Q: The target is a bacterial FeS cluster biogenesis domain-containing protein. Its sequence: MIQVTPAATREVFRLKSKQKSANALFRVRVQPGGCCGLYYQMTFDQALQPDDVVYKCGEIQVVIDTQSLSQLEGLTLDYSEDLMGGGFRFNNPNAAQTCGCSHSFVARV
The starting binder, a minibinder of 82 residues: GRSYSREEEEQGAAQYLFFLLQLLIQNGDLDKKNVRKFYRKLRRRMKHFSPAGKEAFREELLHRFGEKLSAEEIDEMFRVIQ

The predicted pose of the binder on its target:
């Protein structure tokens, strides 16, 4: 299951309110790349793909593509303020470690 | 709640900035007004990054967005990150 905290839900809805489409779909993907092989991508999409899975996380729905499912299982998406103004936090049990570039992760086997 | 390390704060800020940039590109909103708003958010966060964090951000920016942005846009973002 995927969880989204109340703080992350509020921030995603705030960003969604700035989109032109009221029906924009919040998507989280794991993409190949970075020095360790994988990174997170968040988008607002206009349509579901046939093999998408939709998680109801309280008031928010999160769309996950099939290729990302195993790598995101058990994720908690959080948002918090800090001296830098705020940021999203990916608490992912499938992430074994980050590499030295700090913006990518290695998946657990 | 939880207290975050410098590296965790940099990672969270970078994810937020990359999300905003992704949205600008998807919406075709790379006009001067929206790009300036992004540069302000980028500058505010980058002033708190370590030198190593800034270098990592530049490398990831090129990896994710290098073929989606003009050379002029990349150069301006790099100037803001300095």
């Amino acid at each position: 299951m995927i969880q989204v905290t109340p703080a992350a839900t509020r921030e995603v809805f705030r960003l969604k309110s700035k989109q032109k489409s009221a029906n924009a779909l919040f998507r989280v993907r794991v993409q190949p790349g970075g020095c360790c092989g994988l990174y997170y991508q968040m988008t607002f999409d206009q349509a579901l793909q046939p093999d998408d899975v939709v998680y109801k996380c309280g008031e928010i729905q999160v769309v996950i593509d099939t290729q990302s499912l195993s790598q995101l299982e058990g994720l908690t998406l959080d948002y918090s303020e800090d001296l830098m103004g705020g940021g999203f936090r990916f608490n992912n049990p499938n992430a074994a470690q980050t590499c030295g570039c700090s913006h990518s992760f290695v998946a657990r086997v | 709640g939880r207290s975050y390390s410098r590296e965790e704060e940099e990672q969270g800020a970078a994810q937020y900035l990359f999300f905003l940039l992704q949205l600008l590109i998807q919406n075709g909103d790379l006009d001067k007004k929206n790009v300036r708003k992004f540069y302000r958010k980028l500058r505010r966060r980058m002033k708190h990054f370590s030198p190593a964090g800034k270098e990592a951000f530049r490398e990831e920016l090129l990896h994710r967005f290098g073929e989606k942005l003009s050379a002029e846009e990349i150069d301006e973002m790099f100037r803001v990150i300095q």
Everything said here about structure or binding is computed, not measured. Round 1 makes the edit E9P/A14I/F57M, with E9 and A14 in the binder's first helix and F57 in its third. Would that be a step backward for this binder?

A: Yes, a large one: binding is predicted to worsen sharply, so the starting design stays the working design. The binder's E9 rests on the target's D82 and M84, while P9 only grazes G100 and C101. Neither I14 nor M57 keeps a steady contact. Nearby, Y4 and E8 lose their hold on the target's R89, and Q11 loses its hydrogen bond to the backbone of S102. Proline fits poorly inside a helix, which may be part of the trouble, but the three edits can't be separated.

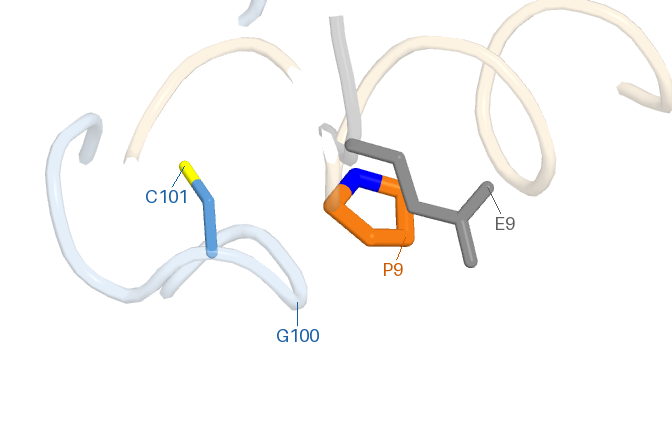
E9P, with the old side chain in gray, the new one in orange and the target's G100 and C101 in blue. Dashes in these pictures mark polar contacts in a single prediction; the text counts only contacts that most of the models share.

Q: Round 2 is G12D/R64F, one edit in helix 1 and one in helix 3. Gain, loss or neutral?

A: A loss, and a large one by prediction; the working design is unchanged. In the binder, G12 pairs backbone to backbone with the target's F88. D12 gives up that pairing, though it touches F88 and forms a salt bridge with R89. F64 still lies against the target's Y39 but lacks the hydrogen bond R64 made to the backbone of Y40. The new salt bridge apparently doesn't make up for the lost hydrogen bonds, though which edit costs more is unknown.

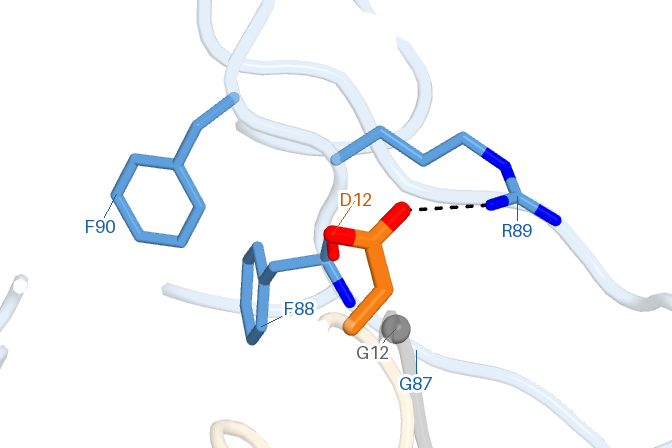
G12D beside the target's G87, F88, R89 and F90.

Q: Round 3 is E9Q/Q11E, both on helix 1. Claim: this variant and the working design bind about equally. True or false?

A: False; the variant is predicted to bind better, and it becomes the working design. The binder's E9 sits close to the target's D82, negative beside negative. Q9 keeps the contacts with D82 and M84 without the charge, and easing that repulsion is a likely reason for the gain. E11 still touches the target's S102 but loses the hydrogen bond Q11 made to its backbone. The edits were made together, so the credit is shared.

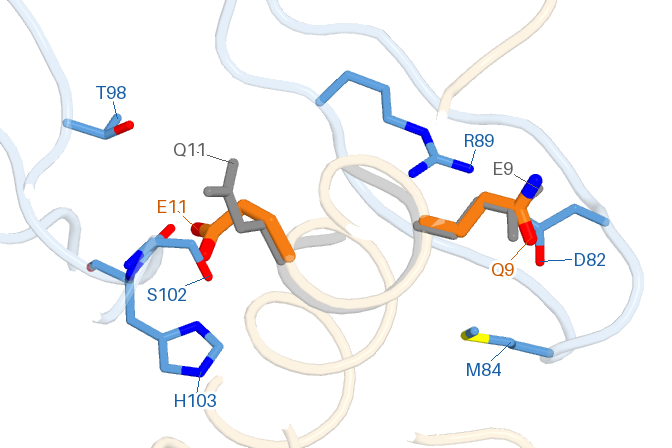
E9Q and Q11E near the target's D82, M84, R89, T98, S102 and H103.

Q: Round 4 is Q15N/Q26H/H48K: two edits on helix 1, one on helix 2. Which way does it shift affinity?

A: Neither way; affinity is predicted to stay about the same, and the working design stands. N15 keeps Q15's contact with the target's F90 and adds F88, including a hydrogen bond to its backbone. H26 keeps the hydrogen bond to the target's D45 but drops the one to the backbone of F44. K48 still bonds to the backbone of L83 and touches M84. Small gains and losses may simply offset each other.

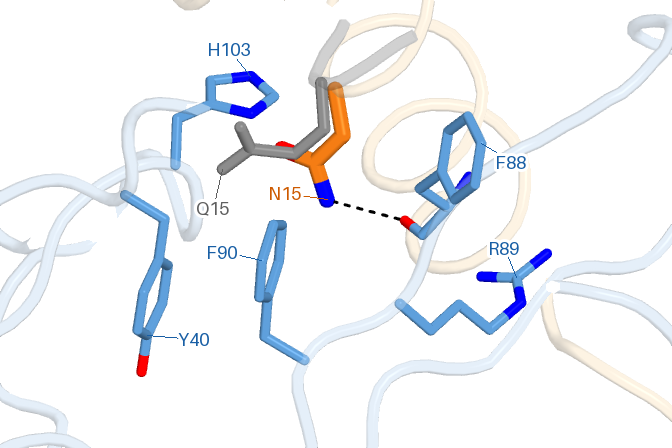
Q15N among the target's Y40, F88, R89, F90 and H103.

Q: Round 5 is Q15N/H48K, leaving Q26 alone. I only have budget for variants that improve binding. Does it qualify?

A: It doesn't; predicted binding is flat, and the working design is kept. N15 again gains the hydrogen bond to the backbone of the target's F88, and K48 again holds the backbone of L83. Elsewhere, the binder's D29 loses a salt bridge with the target's K20, which may offset what N15 adds. With or without Q26H, this pair comes out level.

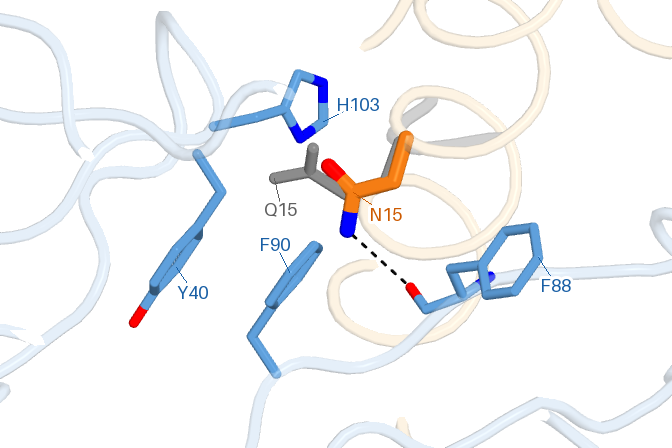
Q15N among the target's Y40, F88, F90 and H103.

Q: Round 6 is Y16H/F18T/L23H/A56T, three edits on helix 1 and one on helix 3. Forward or backward?

A: Backward, by a wide margin in the predictions, so the working design remains. Y16 hydrogen-bonds to the target's E11 and R14 and lies against Y79 and F88. F18 touches H103, L23 touches F44, and A56 touches C101. For the variant, the model finds no placement it trusts, so there are no new contacts to compare. Swapping greasy side chains for polar ones probably weakens the hold, but the four edits can't be ranked.

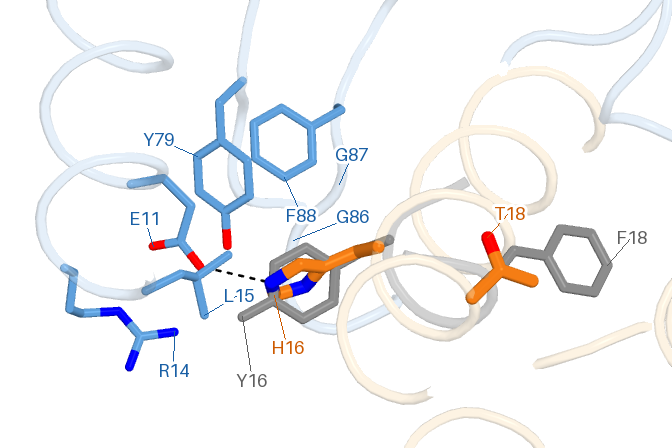
Y16H and F18T near the target's E11, R14, L15, Y79, G86, G87 and F88.

Q: Round 7 is E11L/A13S/Y16D on helix 1, with R45H on helix 2. How would you label it?

A: Loss, again a large predicted one, and the working design holds. Once more no trustworthy placement emerges. Before the edit, the binder's E11 touches the target's S102, A13 skims M84, G86 and G87, and R45 hydrogen-bonds to the backbone of G86. Y16 has the contacts described in round 6. D16 would remove the aromatic ring and put a negative charge near the target's E11, a plausible source of harm, though three other edits came with it.

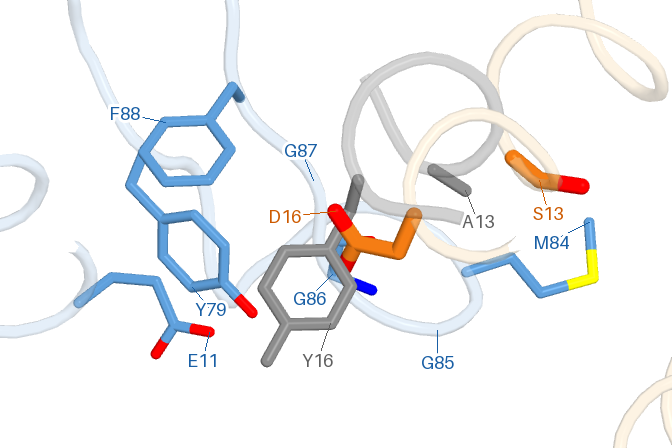
Y16D and A13S near the target's E11, Y79, M84, G85, G86, G87 and F88.

Q: Round 8 is Y4F/E10D/A14S/Q15Y. Y4 is in the loop before helix 1, and the rest are on that helix. Claim: it binds about as well as the working design. True or false?

A: False; it is predicted to bind far worse, and the working design stays. The binder settles differently on the target. F4, D10 and S14 lose the steady contacts their predecessors had with R89, M84 and H103, and Y15 moves from F90 to Y39. The backbone pairing between the binder's G12 and the target's F88 also disappears. Tyrosine may be too large for position 15, but the mix of edits leaves that open.

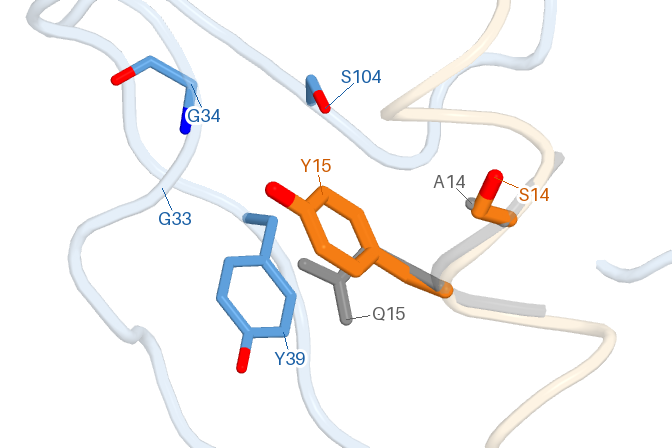
Q15Y and A14S near the target's G33, G34, Y39 and S104.

Q: Round 9 is Q15N/Q26H on helix 1 with H63A/R64I on helix 3. Does affinity go up, down or nowhere?

A: Up, according to the predictions, and all four edits carry forward in the new working design. N15 hydrogen-bonds to the target's H103 and to the backbone of F88. H26 keeps its bond to D45. A63 now rests on the target's G34 and C35, where H63 had no steady contact. I64 gives up R64's hydrogen bonds but covers G34, Y39 and H103. Small and greasy side chains seem to suit that patch. Q15N and Q26H were level in round 4, which hints at helix 3 without proving it.

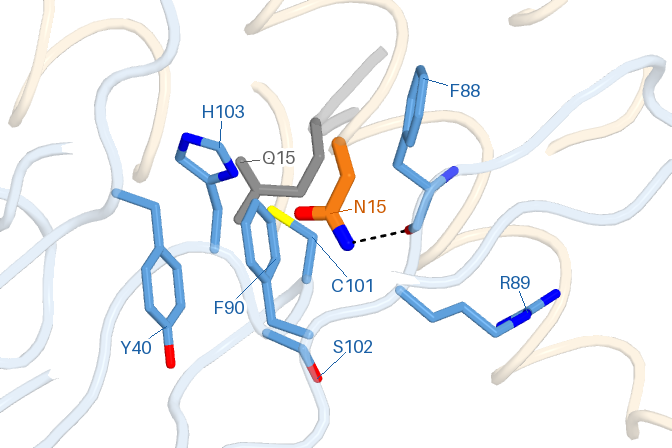
Q15N among the target's Y40, F88, R89, F90, C101, S102 and H103.

Q: Round 10 is Y4F/A13L/N15E/R45K. Is it worth a budget reserved for improvements?

A: No; predicted binding drops a long way, and the working design is unchanged. F4 still touches the target's R89, and L13 only skims G85, G86 and G87. E15 keeps a hydrogen bond to H103 but loses the one N15 made to the backbone of F88. K45 bonds to the backbone of M84 instead of G86. The lost bond at position 15 may matter, but these contacts don't account for so large a fall.

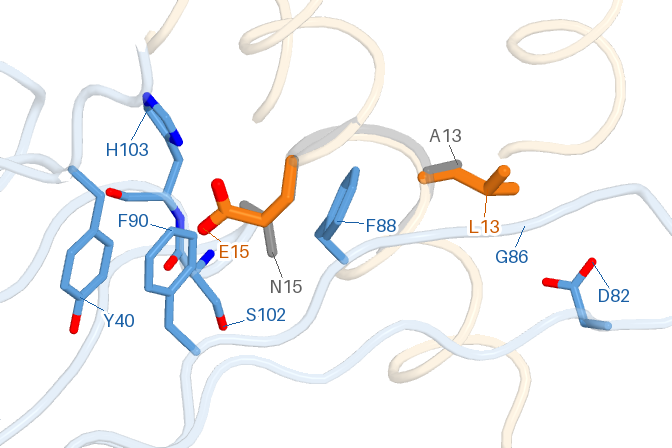
N15E and A13L near the target's Y40, D82, G86, F88, F90, S102 and H103.

Q: Round 11 is E11D/E59L, on helices 1 and 3. A step backward?

A: No, more like standing still: predicted binding is about equal, and the working design is kept. D11 has the same charge as E11 and the same contacts, touching the target's C101 and S102 and hydrogen-bonding to S102. At position 59, glutamate and leucine alike only skim C35. With so little changed at either site, a level result makes sense.

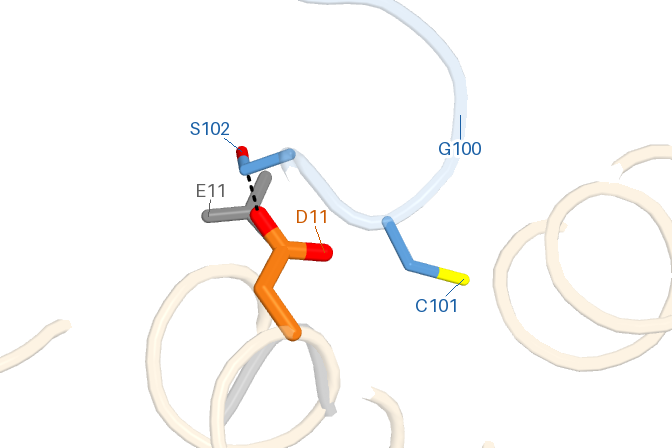
E11D beside the target's G100, C101 and S102.

Q: Round 12 is Y4D/G12Q/N15L/F18H. Gain, loss or neutral?

A: Loss, predicted to be large; the working design stays. Some contacts look good. D4 forms a salt bridge with the target's R89, Q12 keeps the backbone pairing with F88 and adds a hydrogen bond to S80, and H18 bonds to H103. But L15 can't replace N15's hydrogen bonds to H103 and the backbone of F88, and H18 no longer touches C101. Those losses may contribute, yet the contacts alone don't explain the size of the drop.

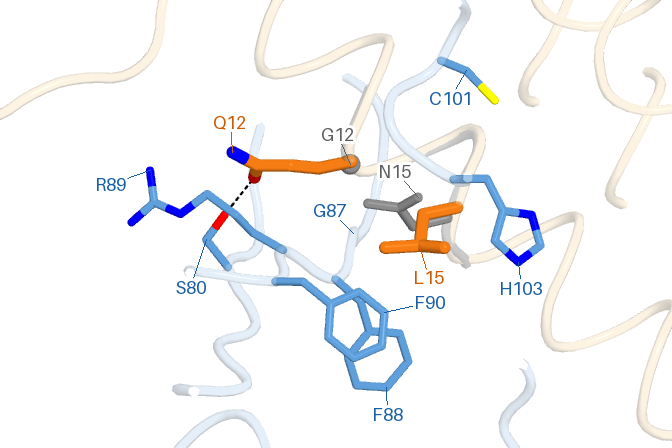
N15L and G12Q near the target's S80, G87, F88, R89, F90, C101 and H103.

Q: Round 13 is E11Y/A14R/E59D. Claim: it matches the working design. True or false?

A: False; it is predicted to be far worse, so the working design remains. Y11 loses E11's hydrogen bond to the target's S102 and its contact with C101, touching R89 instead. R14 still touches C101. The whole binder shifts: F18 moves to Y39, F19 to F90, and Y4 from R89 to D82. Two much larger side chains on the same face of the helix may force that shift.

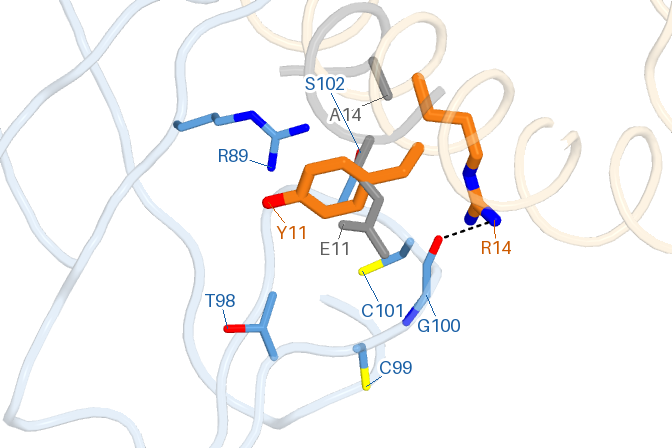
E11Y and A14R near the target's R89, T98, C99, G100, C101 and S102.

Q: Round 14 is Q9L/Q22S, both on helix 1. Which direction?

A: Neither; affinity is predicted to hold about level, and the working design stands. L9 keeps Q9's contacts with the target's D82 and M84. S22 gives up hydrogen bonds to H103 and to the backbones of Y40 and M42, and only skims the strand there. The binder's A63 gains a backbone pairing with G34. Those bonds at position 22 seem to count for little, or else something offsets them.

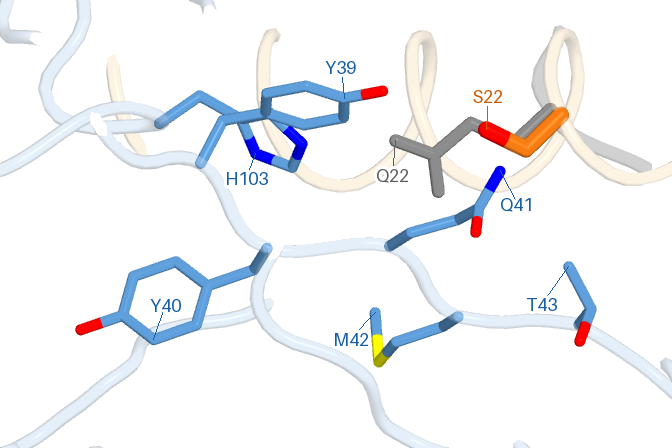
Q22S near the target's Y39, Y40, Q41, M42, T43 and H103.

Q: Round 15 is A13F/A14R, neighbors on helix 1. Does it qualify as an improvement?

A: It doesn't; binding is predicted to fall sharply, and the working design is unchanged. On paper the contacts look richer: F13 rests on the target's M84, and R14 hydrogen-bonds to S102 and the backbone of C101. Meanwhile E11 loses its bond to S102, and R6 loses M84. The contacts don't explain the result; bulk at two alanine positions is a possible cause.

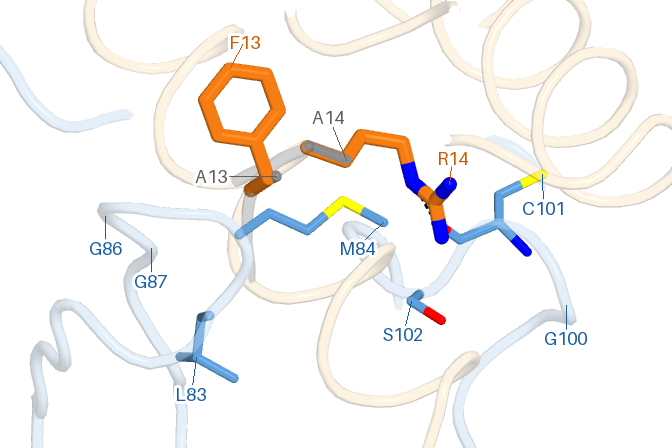
A13F and A14R near the target's L83, M84, G86, G87, G100, C101 and S102.

Q: Round 16 is Q9R/Q22S on helix 1 with V35L on helix 2. Forward or backward?

A: Forward; binding is predicted to improve, and this becomes the working design. R9 lies on the target's L83 and M84, and its positive charge should suit a neighborhood that includes D82, though no salt bridge appears. S22 again only skims the strand, and neither V35 nor L35 has steady contact. Y4 gains S80 and D82. Q22S was level beside Q9L, so R9 or L35 may supply the gain, but nothing separates them.

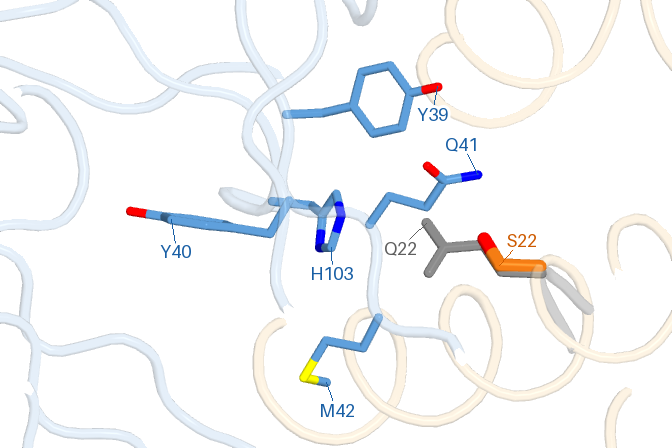
Q22S near the target's Y39, Y40, Q41, M42 and H103.

Q: Which design is the best overall, then?

A: The one from round 16, predicted to bind far better than the start. It carries E9R, Q11E, Q15N, Q22S, Q26H, V35L, H63A and R64I. Its sequence: GRSYSREEREEGAANYLFFLLSLLIHNGDLDKKNLRKFYRKLRRRMKHFSPAGKEAFREELLAIFGEKLSAEEIDEMFRVIQ

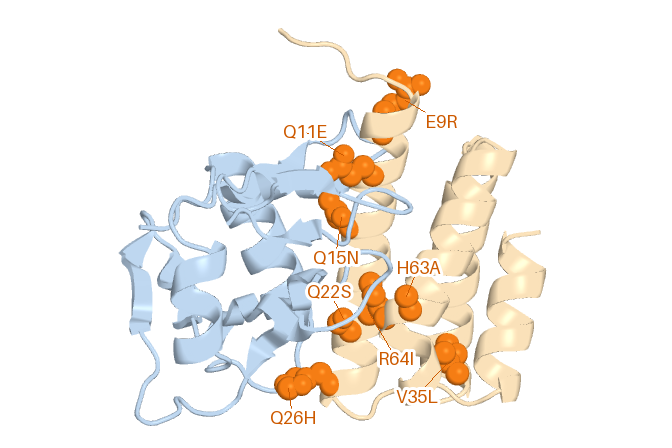
The whole final complex, with the target in pale blue, the binder in pale orange and the side chains changed from the start as orange spheres.

Q: So what does this target want from a binder?

A: The predictions favor a first helix that is greasy and aromatic at its core. F19 fills a pocket lined by the target's L15, F26, M42, F44 and F88, and L23 rests on T43 and F44. Y16 adds hydrogen bonds to E11 and R14. F19 was never varied, and the changes to Y16, F18 and L23 all fell in losing groups, so keeping them is the cautious choice.

Keep G12, A13 and A14. Every replacement tried there lost, larger ones especially, though always in company. At position 15, asparagine suits the edge at F88 and H103; glutamate, leucine and tyrosine all came in losing sets. Position 11 accepts glutamate or aspartate beside S102.

Near D82, avoid negative charge at position 9, and avoid proline. Glutamine and leucine work there, and arginine sits in the best design. On helix 3, small A63 and greasy I64 suit G34, C35 and Y39. Position 22 looks forgiving. Y4 and R45 are best left alone, since their replacements appeared only in losing groups. Above all, a new salt bridge or extra contact is no guarantee: several variants gained one and were still predicted to bind far worse.